Biochemist: The target is a KTSC domain-containing protein from Betaproteobacteria: MRAHIPGIAIALTVGITGAAQAETVNVKYRGVLDLAPFQCESINRSSLVTRVCYDRKEQYMVIGLQGTYYHYCEIDAGTVSALRGAESMGRFYNSNIKGRFDCRTNRVPTYT

The starting design is a helical minibinder: NQMTEEEKEAQRAEFKKTGAYFAKKNEEFAEKREAIRRNLSGEEAREALRELRKEEMPVDKKHDKFLMQVIKFWDRVQEEDAANQ

Here is the predicted structure of the unmutated complex.
Amino acid sequence: MRAHIPGIAIALTVGITGAAQAETVNVKYRGVLDLAPFQCESINRSSLVTRVCYDRKEQYMVIGLQGTYYHYCEIDAGTVSALRGAESMGRFYNSNIKGRFDCRTNRVPTYT
Amino acid sequence: NQMTEEEKEAQRAEFKKTGAYFAKKNEEFAEKREAIRRNLSGEEAREALRELRKEEMPVDKKHDKFLMQVIKFWDRVQEEDAANQ
Repeated sequence: MRAHIPGIAIALTVGITGAAQAETVNVKYRGVLDLAPFQCESINRSSLVTRVCYDRKEQYMVIGLQGTYYHYCEIDAGTVSALRGAESMGRFYNSNIKGRFDCRTNRVPTYT
Repeated sequence: NQMTEEEKEAQRAEFKKTGAYFAKKNEEFAEKREAIRRNLSGEEAREALRELRKEEMPVDKKHDKFLMQVIKFWDRVQEEDAANQ
């Protein structure tokens, strides 16, 4: 199987000169969120998943799906790692994450 | 038959455009919601938020259907590619 995914360039601007450039995104059902606490990976091999950001300490994932960001709460690092390594990230998301880890029924981290 | 890489790329571009449309709509709704909370209070704010949600809900349903369409489409493409290995 050949997997050629065209590059979707999602620029993560990081200031290196001792001043970090914070990046924010609008997260559906949450609002504007600063991504500084997250370890983010831009995804070019999936036609659905465009970005995976995870805060391991808070067990909080923010995932880009075709340019819209969603959040998932109390999601363990093992599940996020499995998503990142999945052959089909869209299928894995739909089967194992969507409809679970709902931030309405789980603790939502605050960063204020 | 199997899609060519060029056909796959074209479909990715089309899905990306539709994804950007929904992302923009969601940002617009978020802005309207914040404006209501900033400028109104009490029952006036509650009524305005209810009206906004009526406008937003059908867009959210279409958005969910779109994301499911993306998942199902590429699952089928991947199955067809594997069957021709």

Where do they meet?

Structural biologist: At a site spanning the target's strands, loops and a helix. The binder's second helix lays Leu67, Val70 and Ile71 against target Leu48, flanked by salt bridges from Asp60 to target Lys28 and Asp75 to target Arg91. Its first helix reaches target Ser47 and Gln66. All structures and binding changes here are computational predictions, not observations.

Biochemist: Suppose we introduce Ile71Glu into the binder. What happens to binding?

Structural biologist: Predicted binding drops sharply. Ile71 packs against target Leu48 and Asn94, whereas the mutant has no reliable pose. Burying a carboxylate beside a leucine probably costs too much.

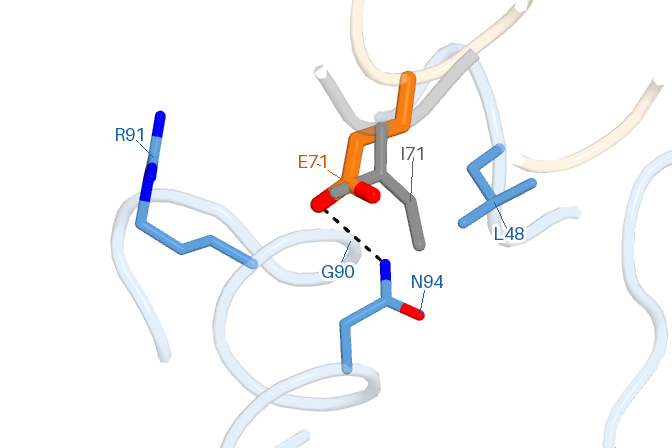
Ile71Glu near target Leu48, Gly90, Arg91 and Asn94, with the old side chain gray, the new one orange and target residues blue. Dashes in these pictures mark polar contacts in a single prediction; the description keeps to bonds found in a majority of the models.

Biochemist: Would a mutant with Gly19Tyr and Met68Tyr beat the incumbent, our best design so far?

Structural biologist: Probably not; it is predicted to fall far short. In the first helix, Tyr19 gains packing against target Leu48 and Gln66, but in the second, Tyr68 only grazes target Asn94, where methionine sits snugly. Binder Leu67 also loses target Tyr70, Val70 loses Leu48, and Trp74 loses its hydrogen bond to Ser47. The added bulk may displace the second helix, though neither substitution can be singled out.

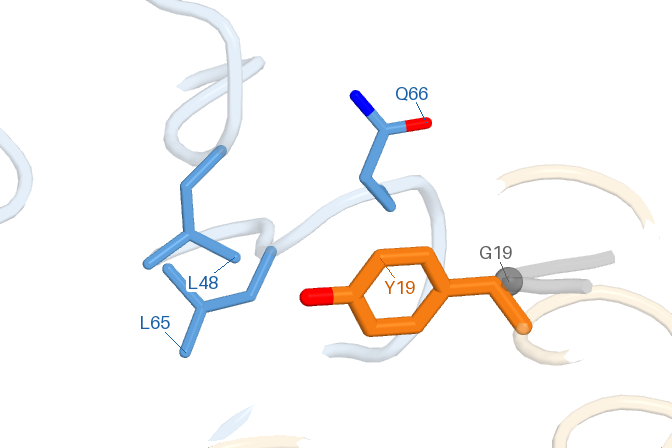
Gly19Tyr with target Leu48, Leu65 and Gln66.

Biochemist: Does the binder bind better with Phe22Tyr?

Structural biologist: No, about the same in the model. Either ring, on the first helix, merely brushes target Thr68, so the hydroxyl seems to add little. Elsewhere, binder Glu79 gains a salt bridge to target Arg91, while Trp74 loses its bond to Ser47.

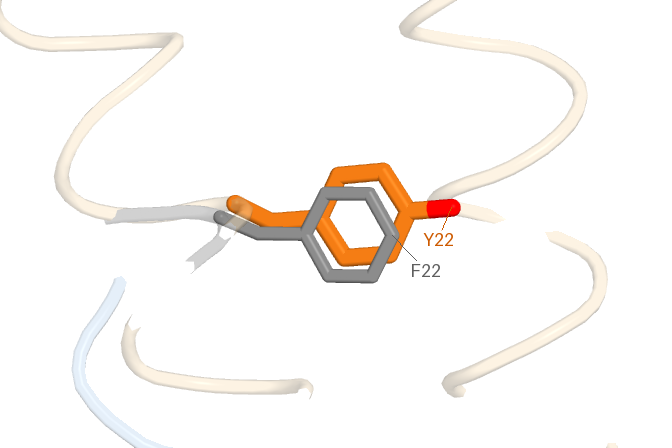
Phe22Tyr, with no target residue close enough to draw.

Biochemist: What does Ala23Gln do to binding?

Structural biologist: Predicted binding decreases. Alanine, also on the first helix, hardly reaches target Gly67 and Thr68. Glutamine rests against Gly67 and hydrogen-bonds to its backbone, and binder His63 gains a bond to target Tyr70. Those gains don't explain the decline.

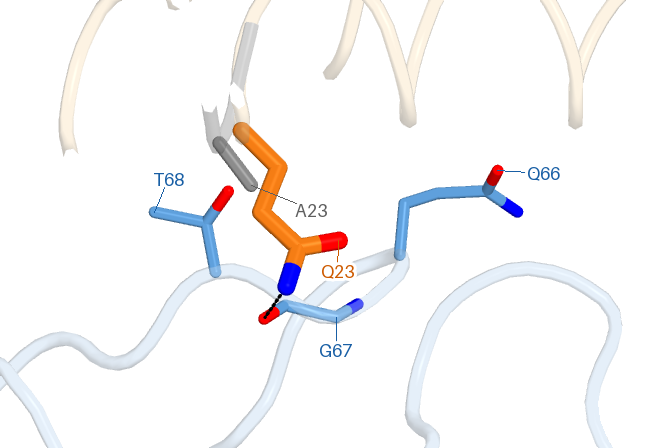
Ala23Gln with target Gln66, Gly67 and Thr68.

Biochemist: Would Gly19Leu with Val70His outdo the incumbent?

Structural biologist: Probably not; predicted binding is far weaker, and no convincing pose emerges. Histidine puts a polar ring where valine meets target Leu48, and leucine adds bulk where glycine skims target Gln66 and Thr68. Either could be responsible.

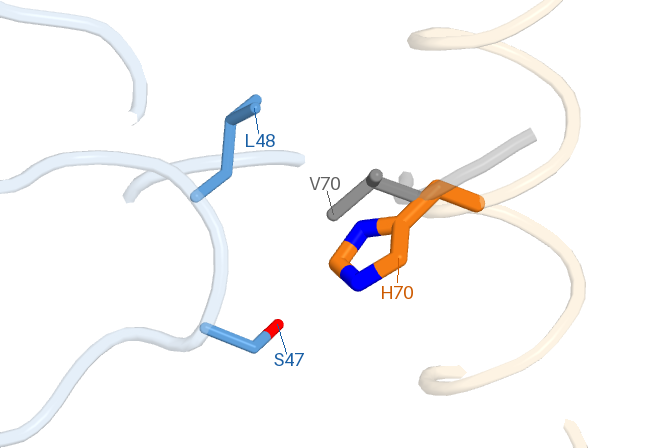
Val70His with target Ser47 and Leu48.

Biochemist: Is binding better with Leu67Lys and Gln85Glu?

Structural biologist: No, much worse by prediction. Leu67 nestles among target Leu48, Leu65, Gln66 and Tyr70, while Gln85, at the binder's tail, has no lasting contact. The mutant cannot be placed with confidence. A charge in that largely nonpolar patch is the likelier cause, but the substitutions aren't separated.

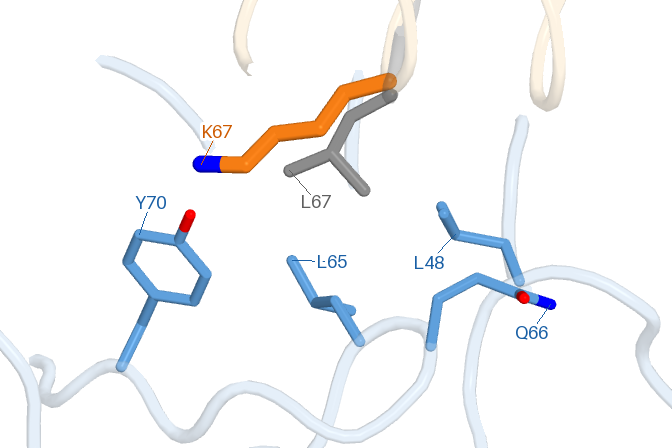
Leu67Lys, laid onto the earlier design's pose, with target Leu48, Leu65, Gln66 and Tyr70.

Biochemist: Say we introduce Ala82Ser. What happens?

Structural biologist: Predicted binding stays put. Neither residue, near the end of the second helix, keeps any contact with the target, so the starting design remains the incumbent.

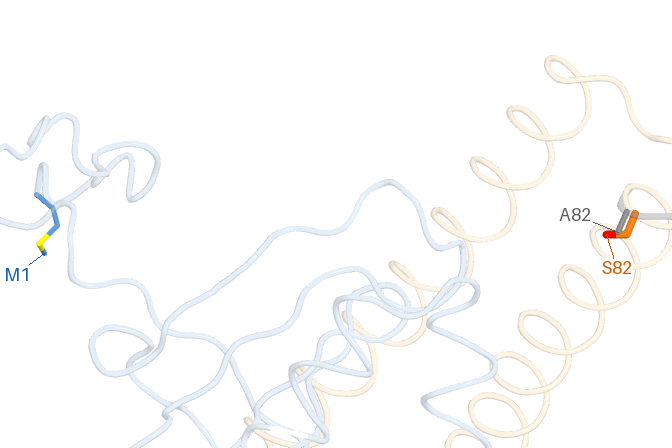
Ala82Ser with target Met1.

Biochemist: Would a Phe15Gln mutant beat it?

Structural biologist: Most likely, yes: it is predicted to bind better and becomes the incumbent. Both side chains, on the first helix, only graze target Gln66, and binder Trp74 loses its hydrogen bond to Ser47. The contacts offer no explanation for the gain.

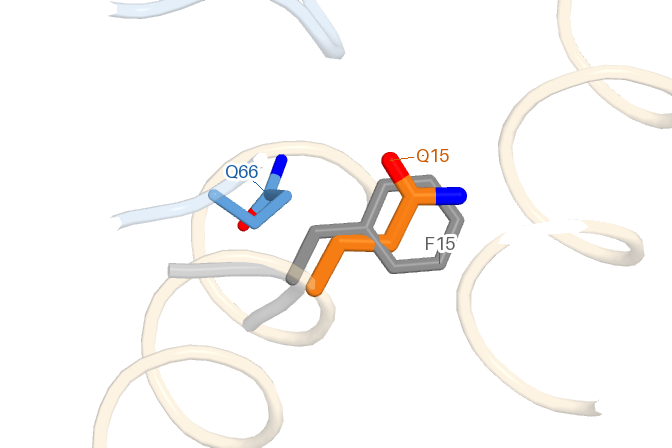
Phe15Gln with target Gln66.

Biochemist: Does adding Lys16Arg improve binding?

Structural biologist: No, the prediction is about the same. Arginine keeps the positive charge and, like lysine, makes only glancing contact with target Gln66. It isn't kept.

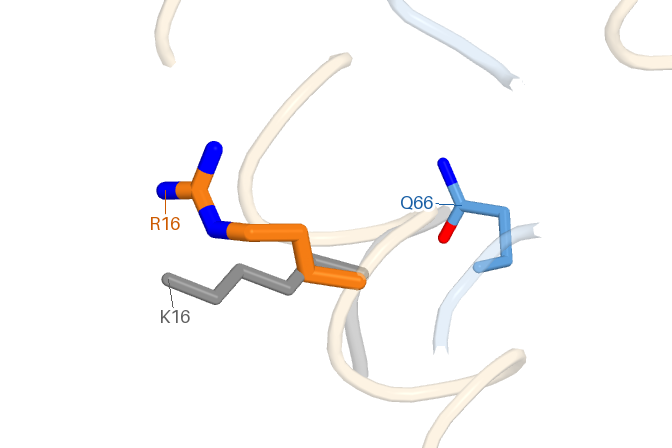
Lys16Arg with target Gln66.

Biochemist: What happens if Lys16Arg and Trp74Leu go in together?

Structural biologist: Predicted binding increases, and both are carried forward. Arg16 still just brushes target Gln66. In the second helix, Trp74 lies against target Ser47, whereas Leu74 settles on Gly90 in the target's helix. Binder Gln78 now packs against target Arg91 and binder Asn26 hydrogen-bonds to target Lys28, although Leu67 loses Leu65 and Gln66. Since Lys16Arg alone is neutral, the leucine probably drives the gain, perhaps because a smaller nonpolar side chain fits better against that helix.

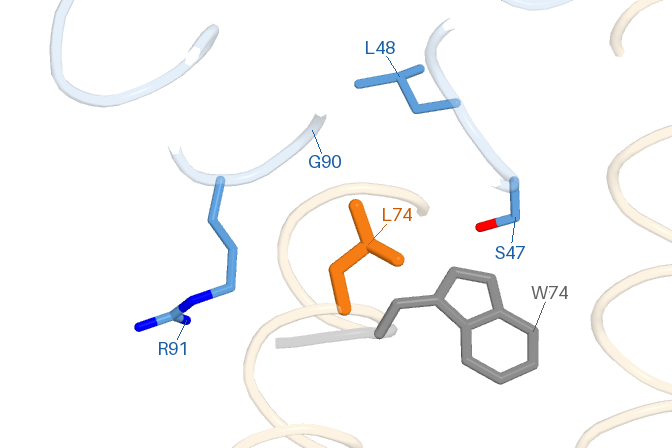
Trp74Leu with target Ser47, Leu48, Gly90 and Arg91.

Biochemist: Would Val70Ala beat this incumbent?

Structural biologist: Probably not; it falls short in the model. Valine packs against target Leu48, which alanine scarcely reaches. Binder Leu74 picks up contact with Leu48, and His63 bonds to target Lys28, but these apparently don't replace valine's two methyl groups.

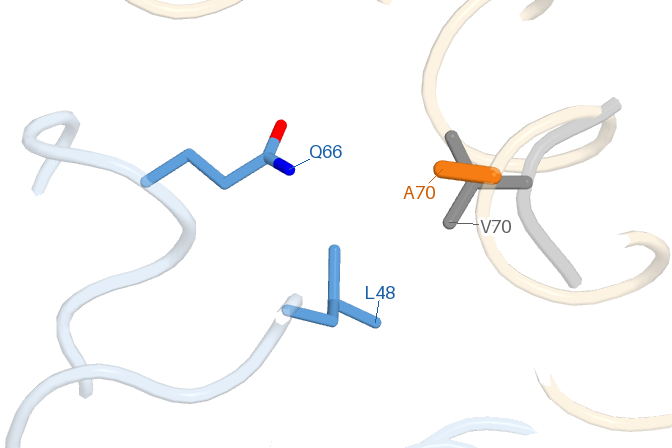
Val70Ala with target Leu48 and Gln66.

Biochemist: Does the binder do better with Asp60Tyr?

Structural biologist: No, predicted binding is far worse. Asp60, on the second helix, pairs with target Lys28. Tyrosine removes the charge and adds bulk, and the mutant has no dependable pose, suggesting that the salt bridge anchors this end.

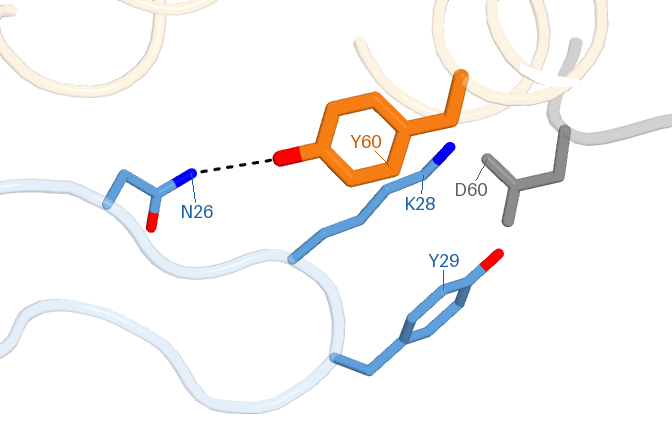
Asp60Tyr with target Asn26, Lys28 and Tyr29.

Biochemist: Suppose we introduce Ala30His and Asp60Met. What then?

Structural biologist: Predicted binding falls steeply, with no trustworthy pose. Ala30, on the first helix, sits against target Asn26, where histidine may be crowded, and methionine cannot form a salt bridge with target Lys28. The lost charge could suffice, but the effects aren't separable.

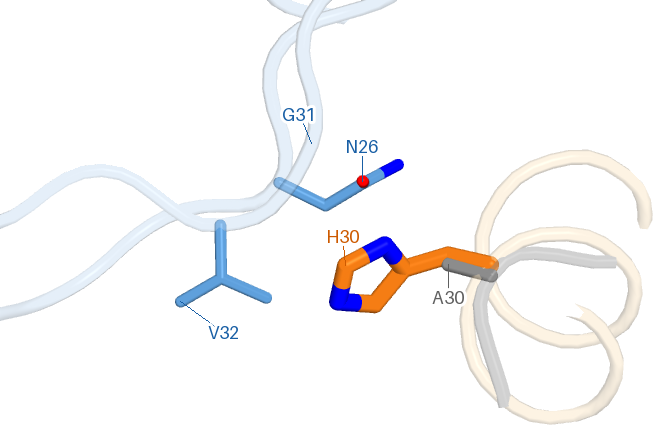
Ala30His, laid onto the earlier design's pose, with target Asn26, Gly31 and Val32.

Biochemist: Would the binder beat the incumbent with Asn26Gln and Asp60Gln?

Structural biologist: Probably not; it is expected to bind far more weakly. Binder Asn26 and Asp60 both engage target Lys28, and with two glutamines the pose becomes uncertain. Glutamine can hydrogen-bond but has no charge. Asn26Gln may contribute, yet every mutant lacking Asp60 fares badly, which points to the carboxylate.

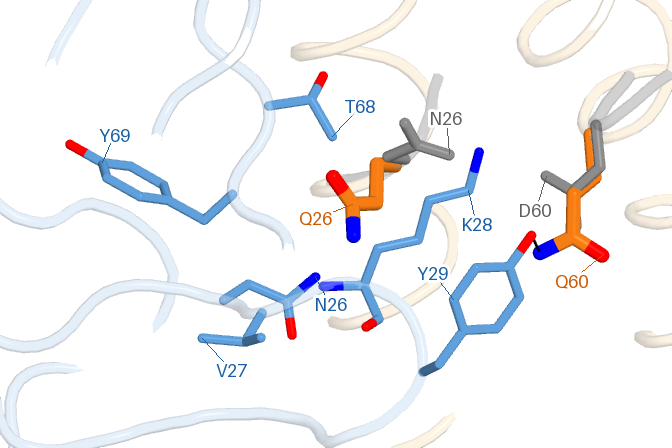
Asn26Gln and Asp60Gln with target Asn26, Val27, Lys28, Tyr29, Thr68 and Tyr69.

Biochemist: Is binding better with Gln15Phe, restoring the original residue?

Structural biologist: Yes, better by prediction, and this mutant becomes the incumbent. Position 15 still only skims target Gln66, but binder Arg12 hydrogen-bonds to target Ser47, Val70 packs against Ser47, and Leu67 regains Leu65. The opposite substitution helps before Arg16 and Leu74 are present, so the preference seems to depend on context, perhaps through how the helices sit together.

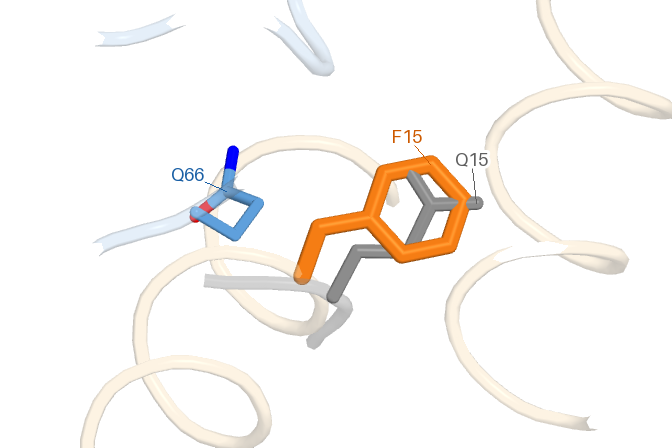
Gln15Phe with target Gln66.

Biochemist: What happens to binding with His63Pro?

Structural biologist: Predicted binding decreases greatly. His63 rests on target Thr68, and the mutant has no credible pose. Proline removes that ring and, lacking a backbone NH, probably distorts the helix carrying most of the interface.

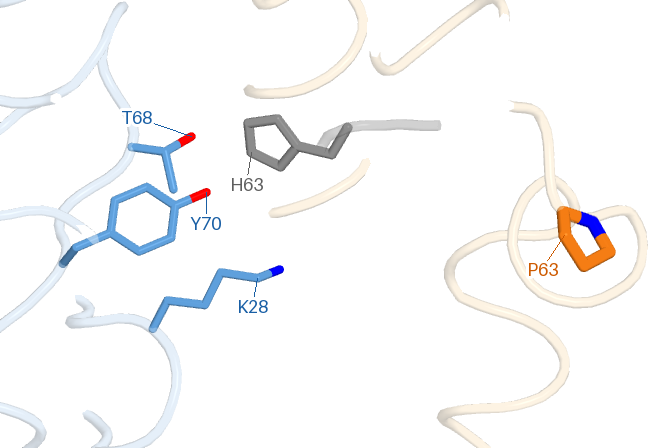
His63Pro, laid onto the earlier design's pose, with target Lys28, Thr68 and Tyr70.

Biochemist: Would Phe15Leu beat the incumbent?

Structural biologist: Probably not; the model puts it far behind. Leucine grazes target Gln66 just as phenylalanine does, but contacts shift elsewhere. Binder Asn26 loses target Lys28, Val70 loses Ser47, and Leu74 loses Arg91. Meanwhile, binder Ala30 meets target Asn26, and His63 and Gln78 hydrogen-bond to Lys28 and Arg91, respectively. That suggests an indirect effect on the fit, though it doesn't explain so large a drop.

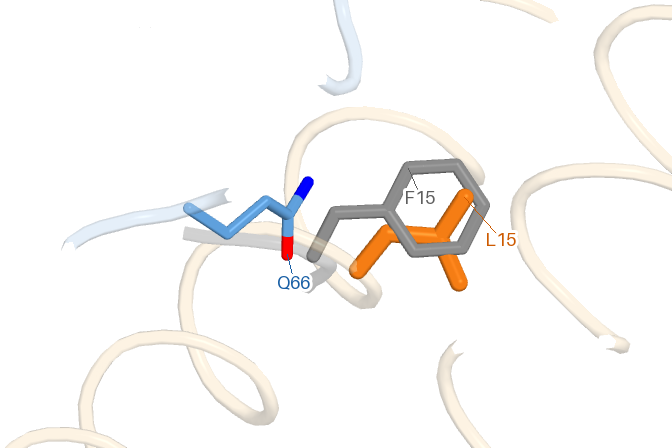
Phe15Leu with target Gln66.

Biochemist: Which design is best overall?

Structural biologist: The one carrying Lys16Arg and Trp74Leu, with Phe15 restored. It has a confidently modelled interface and is predicted to bind far better than the start: NQMTEEEKEAQRAEFRKTGAYFAKKNEEFAEKREAIRRNLSGEEAREALRELRKEEMPVDKKHDKFLMQVIKFLDRVQEEDAANQ

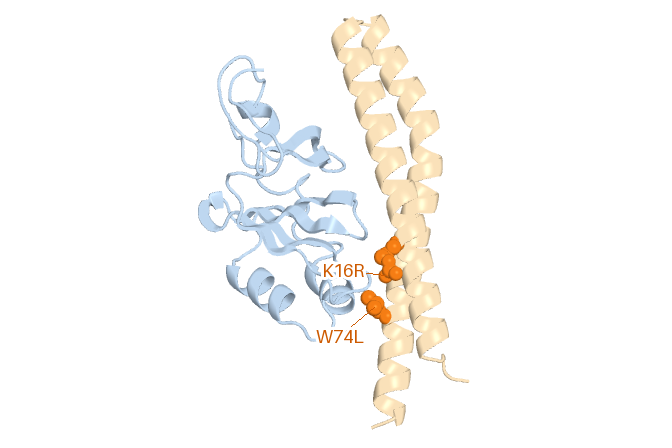
The final complex, with the target pale blue, the binder pale orange and side chains differing from the start as orange spheres.

Biochemist: So what does this target want from a binder?

Structural biologist: The predictions favor an unbroken helix with a nonpolar face: Leu67 against target Leu65 and Tyr70, Val70 and Ile71 against Leu48, and leucine rather than tryptophan at 74, against Gly90 and Arg91. They favor a negative charge at binder position 60 for target Lys28, supported by the binder's Asn26.

The best model also has binder Asp75 and Gln78 on target Arg91, Arg12 on Ser47, His63 on Thr68 and Phe66 on Gln66, though of these only His63 is ever varied. Alongside Arg16 and Leu74, phenylalanine is preferred at 15 despite its minimal contact, while conservative substitutions at 16, 22 and 82 matter little alone.

The predictions argue against charges in the nonpolar face, shrinking Val70, neutralizing Asp60 and putting proline at 63. They also suggest caution with larger side chains at 19 and 23, where new contacts come with weaker predicted binding.